Binding this site on an alpha/beta hydrolase from Enterobacterales is a problem of mixed chemistry. Hydrophobic side chains lie among polar groups and exposed backbone, so a partner has to cover the greasy surface while replacing the hydrogen bonds that water would otherwise make.

The target sequence is: MKVIAIPGKVPATKTWIREVVDAAQIPSLDLYVHSFTAWQHPEADFNLVAELPHMPKANCDVVVAKSIGTLASLKSPNLEANHVIFIGVALSLYSESDKQHLQEMAASKPMLVIQQTADPFGAFAELQELLGQHATCVEVAGNDHLYNDFDELGRIIHGWLA

The starting design, a 66-residue minibinder with three helices, is: MSKEKIQQAKNVFAKFAGIMFMGGNEELHVKLVREQLKKEGFSDEEIDYIIENKFDEFIEEVSNEI

This is the structural model for those sequences.
């Protein structure tokens, strides 16, 4: 199974997302974890628009994305996944057009959204209202945007991919 | 102010992340934060403290959490 993982803004999320994918116990895993070009220049401001041309141009079985990585994935038409897993959707970064695009993606392919009850960038209820007609929305406890229960995340992802 | 109330104030910044990180002006950002903190039950003294002492700190922290 070919998996492409798109982390959040900071390099620590690369380690974090690898741990999440490993916890899912995916058979015959072929994992690529993206690194944002901004990580080579930590003194410069992160610029999503500048990152978009450097996103993977590939087909994969699954894309897994976190936070701003969900928006980066959404804005990357040459990253084509059969299944989409978004963790901690940073909905407050989304324009109304981005939200409409996210709804269209959810309607066109299998999507899992894992969201904390009180995620400060977008509460679970907001994701459920936006996407629950088409995506599988799974609520997890939390209010800090960290998502550090790897066993719970792994079970949810494994069960959904099964 | 309690740790819980400080975290609640910081979460207001996360709510407006798209506006604050995608451009605009500081006067608009301060206005939005003041209005939302007032809706959430912060006193004028608490709001002034957040704006004067925490504004830049919370922007930086929130921007590194996405």
């Amino acid at each position: 199974m070919k998996v492409i993982a798109i982390p959040g803004k900071v390099p620590a999320t690369k380690t974090w997302i690898r741990e999440v994918v490993d916890a899912a116990q995916i058979p015959s895993l072929d994992l690529y974890v993206h690194s944002f070009t901004a990580w080579q220049h930590p003194e410069a401001d992160f610029n999503l628009v500048a990152e978009l041309p450097h996103m993977p141009k590939a087909n994969c079985d699954v894309v897994v994305a976190k936070s701003i990585g969900t928006l980066a994935s959404l804005k990357s038409p040459n990253l084509e996944a059969n299944h989409v897993i978004f963790i901690g959707v940073a909905l407050s970064l989304y324009s109304e057009s981005d939200k409409q695009h996210l709804q269209e993606m959810a309607a066109s392919k299998p999507m899992l959204v894992i969201q904390q009850t009180a995620d400060p960038f977008g509460a679970f209820a907001e994701l459920q209202e936006l996407l629950g007609q088409h995506a599988t929305c799974v609520e997890v406890a939390g209010n800090d945007h960290l998502y550090n229960d790897f066993d719970e995340l792994g079970r949810i992802i494994h069960g959904w991919l099964a | 102010m309690s740790k819980e109330k400080i975290q609640q104030a910081k979460n207001v910044f996360a709510k407006f992340a798209g506006i604050m990180f995608m451009g605009g002006n500081e006067e608009l950002h301060v206005k939005l934060v003041r209005e939302q903190l007032k809706k959430e039950g912060f006193s004028d003294e608490e709001i002034d403290y957040i704006i004067e002492n925490k504004f830049d700190e919370f922007i930086e922290e929130v921007s590194n959490e996405i």

Every structure here is a computer model, and every effect on binding is predicted from those models rather than measured.

In the binder's first helix, Asn11, Ala14 and Ala17 cover the target's Pro120 and Phe121, while the backbones of Ala14 and Gly18 hydrogen-bond to target Ser92. In the third helix, Val62 and Glu65 also meet Phe121, Ser63 bonds to target Lys9, and the Glu65 backbone bonds to target His145. The terminal Ile66 lies against target Lys9, Ile68, Leu93 and Phe121, with backbone bonds to Lys9, Ser67 and Ile68. All mutations are in the binder, and each variant is made from and compared with the template, the best design so far.

The first variant changes glycine 18 to leucine and valine 62 to tyrosine, and it is expected to be a much weaker binder. The model cannot place it reliably. Gly18 had brought the helix backbone up to target Ser92, and Val62 had rested against target Phe121, so added bulk may crowd either spot.

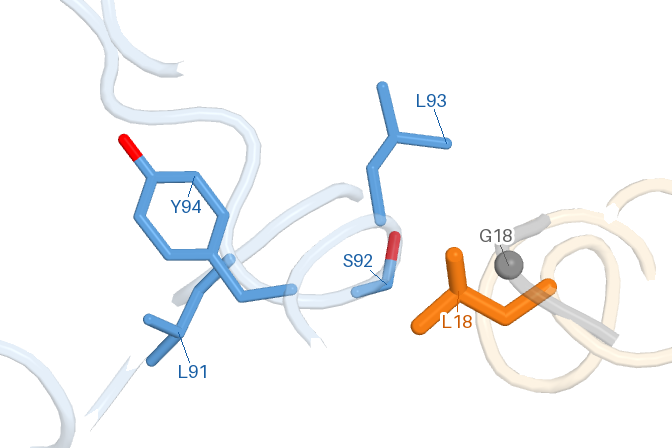
Glycine 18 to leucine, laid onto the template's pose, with the old side chain gray, the new one orange, and target Leu91, Ser92, Leu93 and Tyr94 blue. The close-ups each come from a single predicted structure, whose polar contacts are dashed; the text follows the consensus of the predictions, so the two can differ.

With glutamate 65 to methionine and isoleucine 66 to arginine, predicted affinity falls sharply. No dependable binding mode emerges. Arginine would bring a charge to where Ile66 meets target Leu93 and Phe121, a plausible cost, though it cannot be separated from that of the methionine.

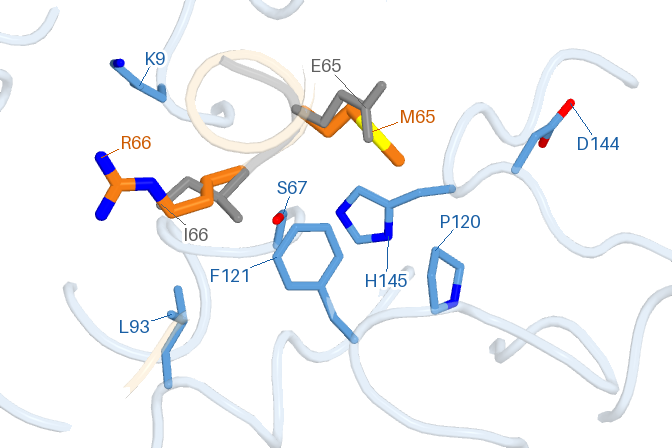
Isoleucine 66 to arginine and glutamate 65 to methionine, with target Lys9, Leu93, Phe121 and His145.

Methionine 20 to tyrosine is strongly favored by the calculation and gives the new template. Neither side chain at this first-helix position keeps a contact with the target. Elsewhere, binder Met22 gains target Leu48, while the contacts of Asn11, Ala17 and Ile66 with target Pro120, Phe121 and Ile68, respectively, drop out, although Ile66 keeps its backbone bond. The first two reappear in later models and may be marginal. The benefit looks indirect, perhaps through how the tyrosine seats the helix within the binder.

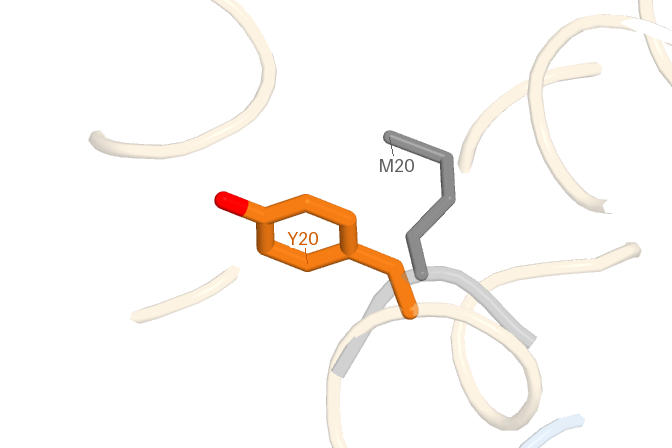
Methionine 20 to tyrosine, with no target residue close enough to draw.

Changing methionine 22 to tyrosine and glutamate 65 to tyrosine is predicted to impair binding severely, and the binder's placement becomes uncertain. The flexible Met22 had fitted against target Leu48 and Leu93, and Glu65 against target Phe121. A rigid ring may be hard to accommodate in one or both places.

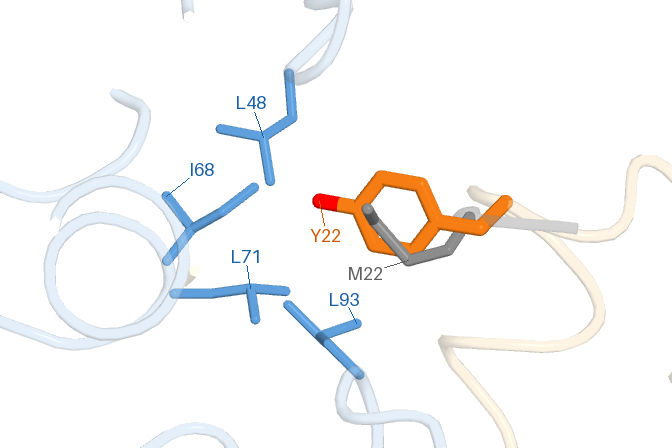
Methionine 22 to tyrosine, with target Leu48, Ile68, Leu71 and Leu93.

Lysine 15 to leucine with isoleucine 66 to methionine makes the modelled interaction much weaker, leaving no trustworthy pose. Lys15, in the first helix, only grazed target Ser92 and Pro120, whereas Ile66 was closely engaged. Loss of the branched isoleucine is thus the likelier cause, even though methionine is also hydrophobic, but this variant does not isolate it.

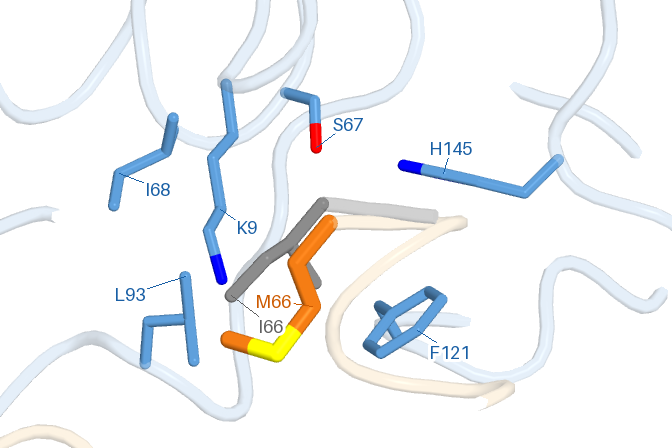
Isoleucine 66 to methionine, laid onto the template's pose, with target Lys9, Ile68, Leu93 and Phe121.

With asparagine 25 to aspartate and leucine 32 to lysine, predicted affinity rises, and both mutations join the template. Position 25 is in the loop after the first helix and position 32 is in the second helix, and neither engages the target steadily before or after. The new charges might suit the binder's own surface, but the contacts do not explain the gain.

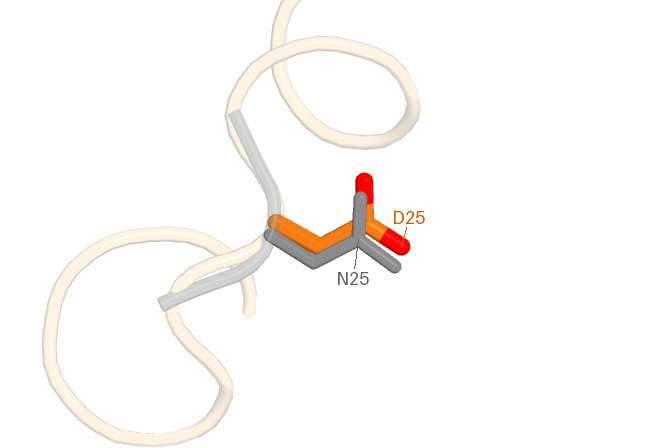
Asparagine 25 to aspartate, with no target residue near enough to show.

Valine 62 to glutamate with serine 63 to threonine is heavily disfavored by the calculation. The model finds no convincing arrangement for the pair of proteins. Glutamate would put a carboxylate where valine touched the ring of target Phe121, and threonine's extra methyl could disturb the bonds that Ser63 made to target Lys9. Either might be responsible.

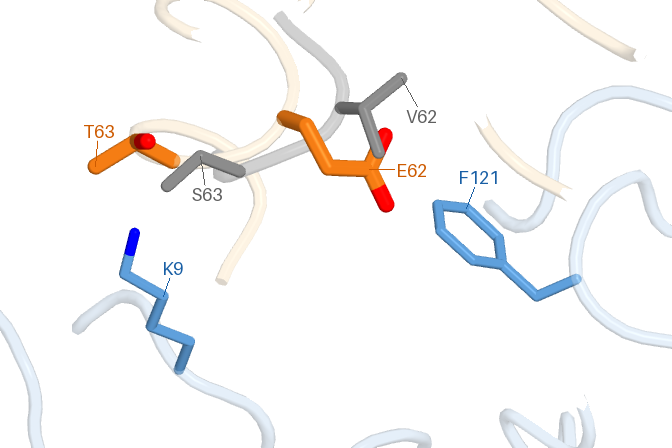
Serine 63 to threonine and valine 62 to glutamate, laid onto the template's pose, with target Lys9 and Phe121.

Alanine 17 to serine, on its own, is expected to give a much weaker binder. The alanine methyl lay against target Phe121, whereas the serine hydrogen-bonds to target Ser92 instead. A hydroxyl must shed water to make such a bond, so the exchange probably repays little of the lost nonpolar contact.

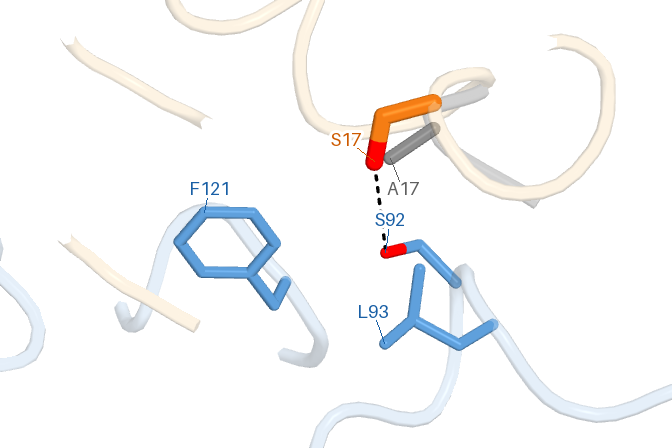
Alanine 17 to serine, with target Ser92, Leu93 and Phe121.

When alanine 17 to serine is combined with serine 63 to aspartate, predicted affinity again falls far below the template's. Ser17 makes the same trade, and Asp63 forms a salt bridge with target Lys9 in place of the serine's backbone and side-chain hydrogen bonds. The charge pair does not rescue the variant, though its own effect is unclear.

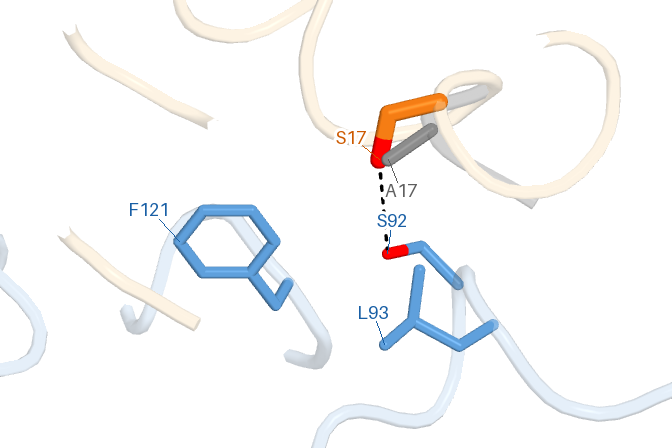
Alanine 17 to serine in the double variant, with target Ser92, Leu93 and Phe121.

Glutamate 65 to proline greatly weakens the modelled interaction, and the binder has no well-defined position on the target. Glu65 had leaned on target Phe121 and bonded through its backbone to target His145. Proline lacks an amide hydrogen and restricts the backbone, so it probably distorts the end of the third helix and may displace Ile66 too.

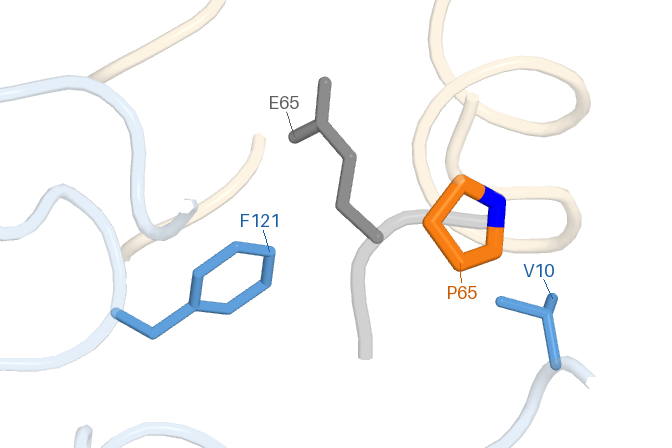
Glutamate 65 to proline, laid onto the template's pose, with target Val10 and Phe121.

Lysine 15 to leucine with glutamate 65 to histidine is predicted to impair binding. Leu15 still just brushes target Ser92 and Pro120, and His65 keeps the glutamate's contacts with target Phe121 and His145. The contacts offer no explanation, although removing the charged side chains could matter.

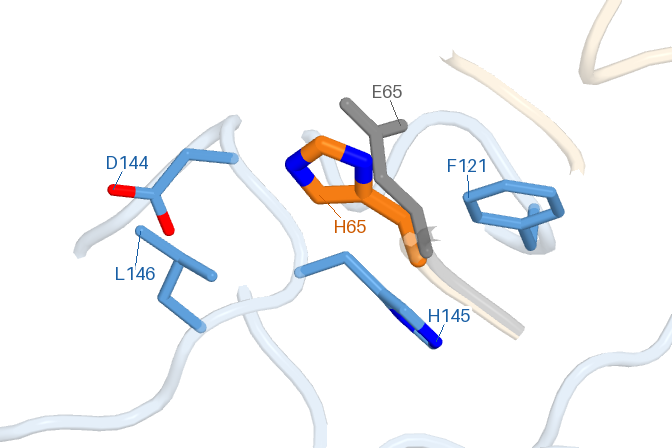
Glutamate 65 to histidine, with target Phe121, Asp144, His145 and Leu146.

The variant with methionine 22 to tryptophan and isoleucine 66 to tryptophan is strongly disfavored, and its docking is unresolved. Both original residues touched target Leu93, with Met22 also reaching target Leu48 and Ile66 target Lys9 and Phe121. Tryptophan is hydrophobic as well, which suggests a problem of size or shape at one or both positions.

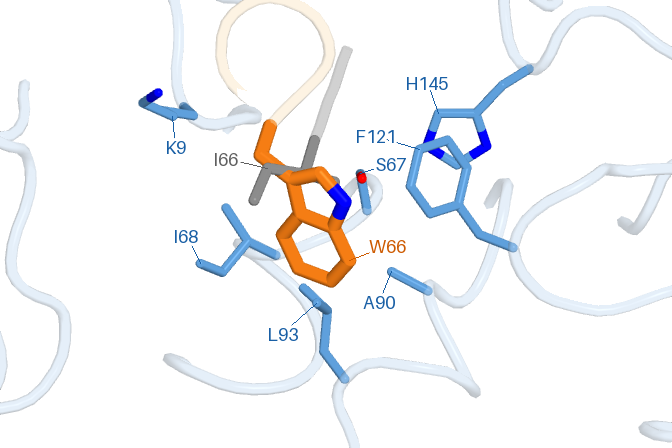
Isoleucine 66 to tryptophan, laid onto the template's pose, with target Lys9, Ser67, Ile68, Leu93 and Phe121.

Asparagine 11 to leucine with alanine 14 to threonine leaves predicted affinity essentially unchanged, so the template stays. Leu11 lies on target Pro120 as the asparagine did, and Thr14 retains the alanine's contacts with target Ser92, Pro120 and Phe121. Both seem tolerated, unless opposite effects cancel.

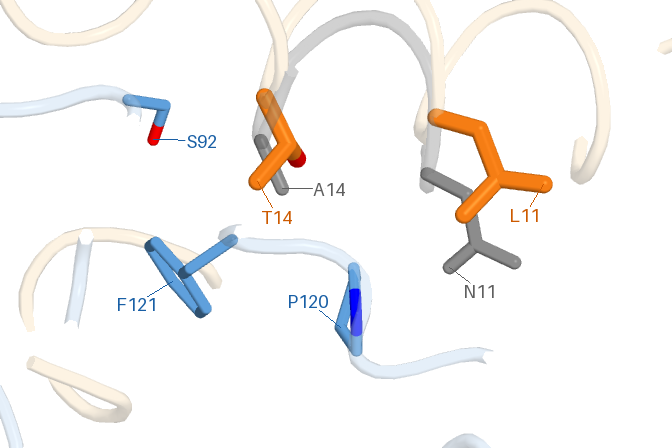
Alanine 14 to threonine and asparagine 11 to leucine, with target Ser92, Pro120 and Phe121.

Trimming alanine 14 to glycine gives what is expected to be a weaker binder. The backbone bond to target Ser92 survives, but the position no longer touches target Pro120 and Phe121, and binder Met22 loses target Leu48. New hydrogen bonds, from binder Asn11 to the backbone of target Asn143 and between the backbones of binder Lys15 and target Pro120, apparently do not compensate. Glycine may also loosen the helix.

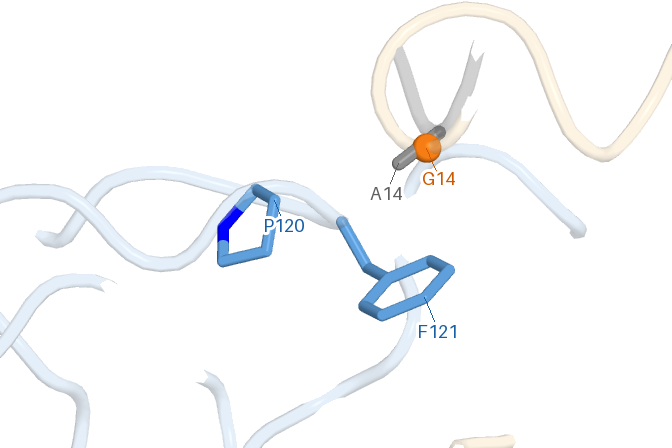
Alanine 14 to glycine, with target Pro120 and Phe121.

Enlarging alanine 14 to methionine makes predicted affinity fall steeply. The methionine has the same target partners, Ser92, Pro120 and Phe121, so the contacts alone do not account for it. Taken with glycine and threonine, the result suggests a space that wants a small side chain and is strained by a long one.

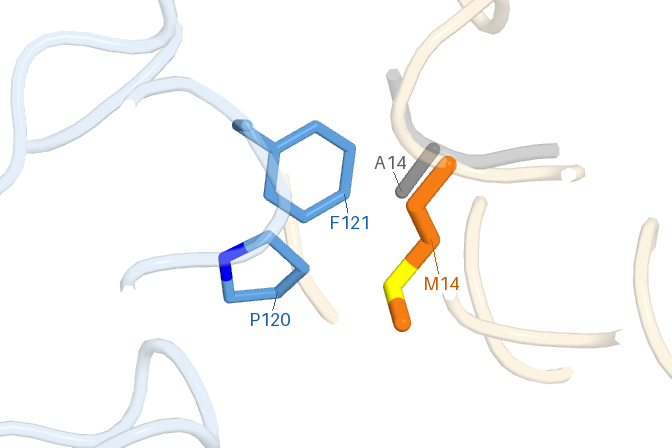
Alanine 14 to methionine, with target Pro120 and Phe121.

Phenylalanine 16 to tryptophan with serine 63 to alanine is predicted to impair binding greatly. In the first helix, Trp16 gives up the phenylalanine's faint contact with target Ser92. Ala63 keeps the backbone bond to target Lys9 but has no hydroxyl for the side-chain bond. That loss could matter, as could fitting a larger ring into the binder.

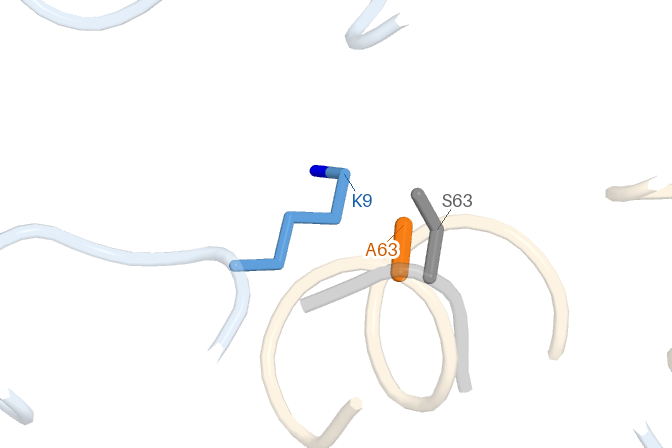
Serine 63 to alanine, with target Lys9.

With glycine 23 to glutamine and histidine 29 to phenylalanine, the modelled interaction gets stronger, and this variant becomes the template. The positions lie in the first and second helices, with no lasting target contact in either form. Glutamine favors a helix more than glycine does, and phenylalanine may improve internal packing, but both ideas are inferences.

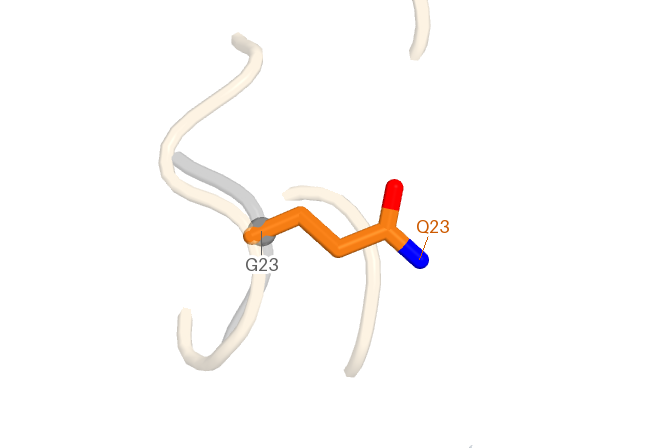
Glycine 23 to glutamine, with no target residue within drawing range.

Glycine 18 to methionine with glutamate 65 to tryptophan is strongly disfavored by the calculation. Yet both positions keep their backbone bonds, Met18 adds contacts with target Leu93, Tyr94 and Ser95, Trp65 reaches target Pro120 as well as Phe121, and binder Ala17 gains target Leu93. The larger footprint does not explain the result and may come at the price of strain.

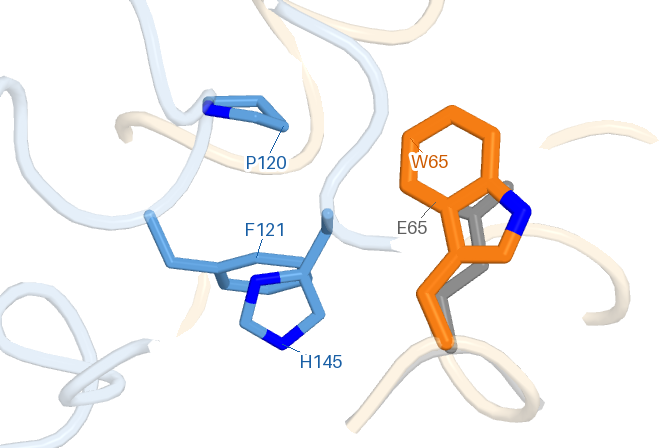
Glutamate 65 to tryptophan, with target Pro120, Phe121 and His145.

The best design carries methionine 20 to tyrosine, glycine 23 to glutamine, asparagine 25 to aspartate, histidine 29 to phenylalanine and leucine 32 to lysine. It is expected to be a much stronger binder than the starting design, and its interface is modelled with confidence.

Its sequence is: MSKEKIQQAKNVFAKFAGIYFMQGDEELFVKKVREQLKKEGFSDEEIDYIIENKFDEFIEEVSNEI

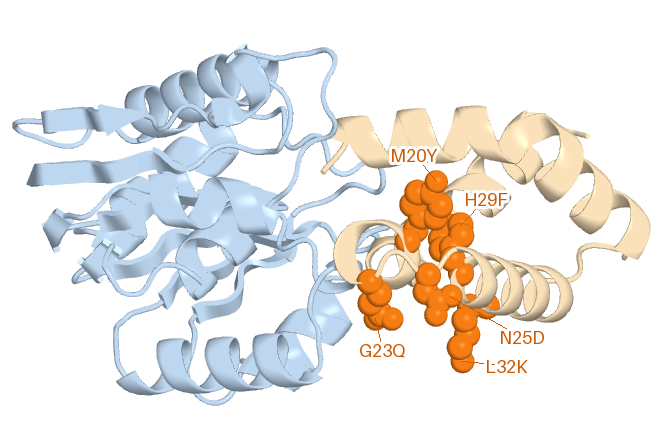
The final complex, with the target pale blue, the binder pale orange, and side chains that differ from the start as orange spheres.

For this target, the predictions favor a first helix that presents small residues: alanine at 14 (threonine seems tolerated) against target Pro120 and Phe121, nonpolar alanine at 17 against Phe121, and glycine at 18 beside target Ser92. A flexible methionine at 22 covers target Leu48 and Leu93. At the binder's other end, they favor Val62 and Glu65 around target Phe121, the Ser63 hydroxyl at target Lys9, and a branched, hydrophobic Ile66 whose backbone bonds to target Lys9, Ser67 and Ile68. The preferences at 18, 22, 62, 63 and 66 rest on paired mutations and are less certain.

The calculations argue against adding bulk to this face, putting proline at 65, or trading nonpolar contact with target Phe121 for a hydrogen bond. Every predicted gain comes from positions with no steady hold on the target, so the favored approach is to preserve the contact residues and refine the scaffold that presents them.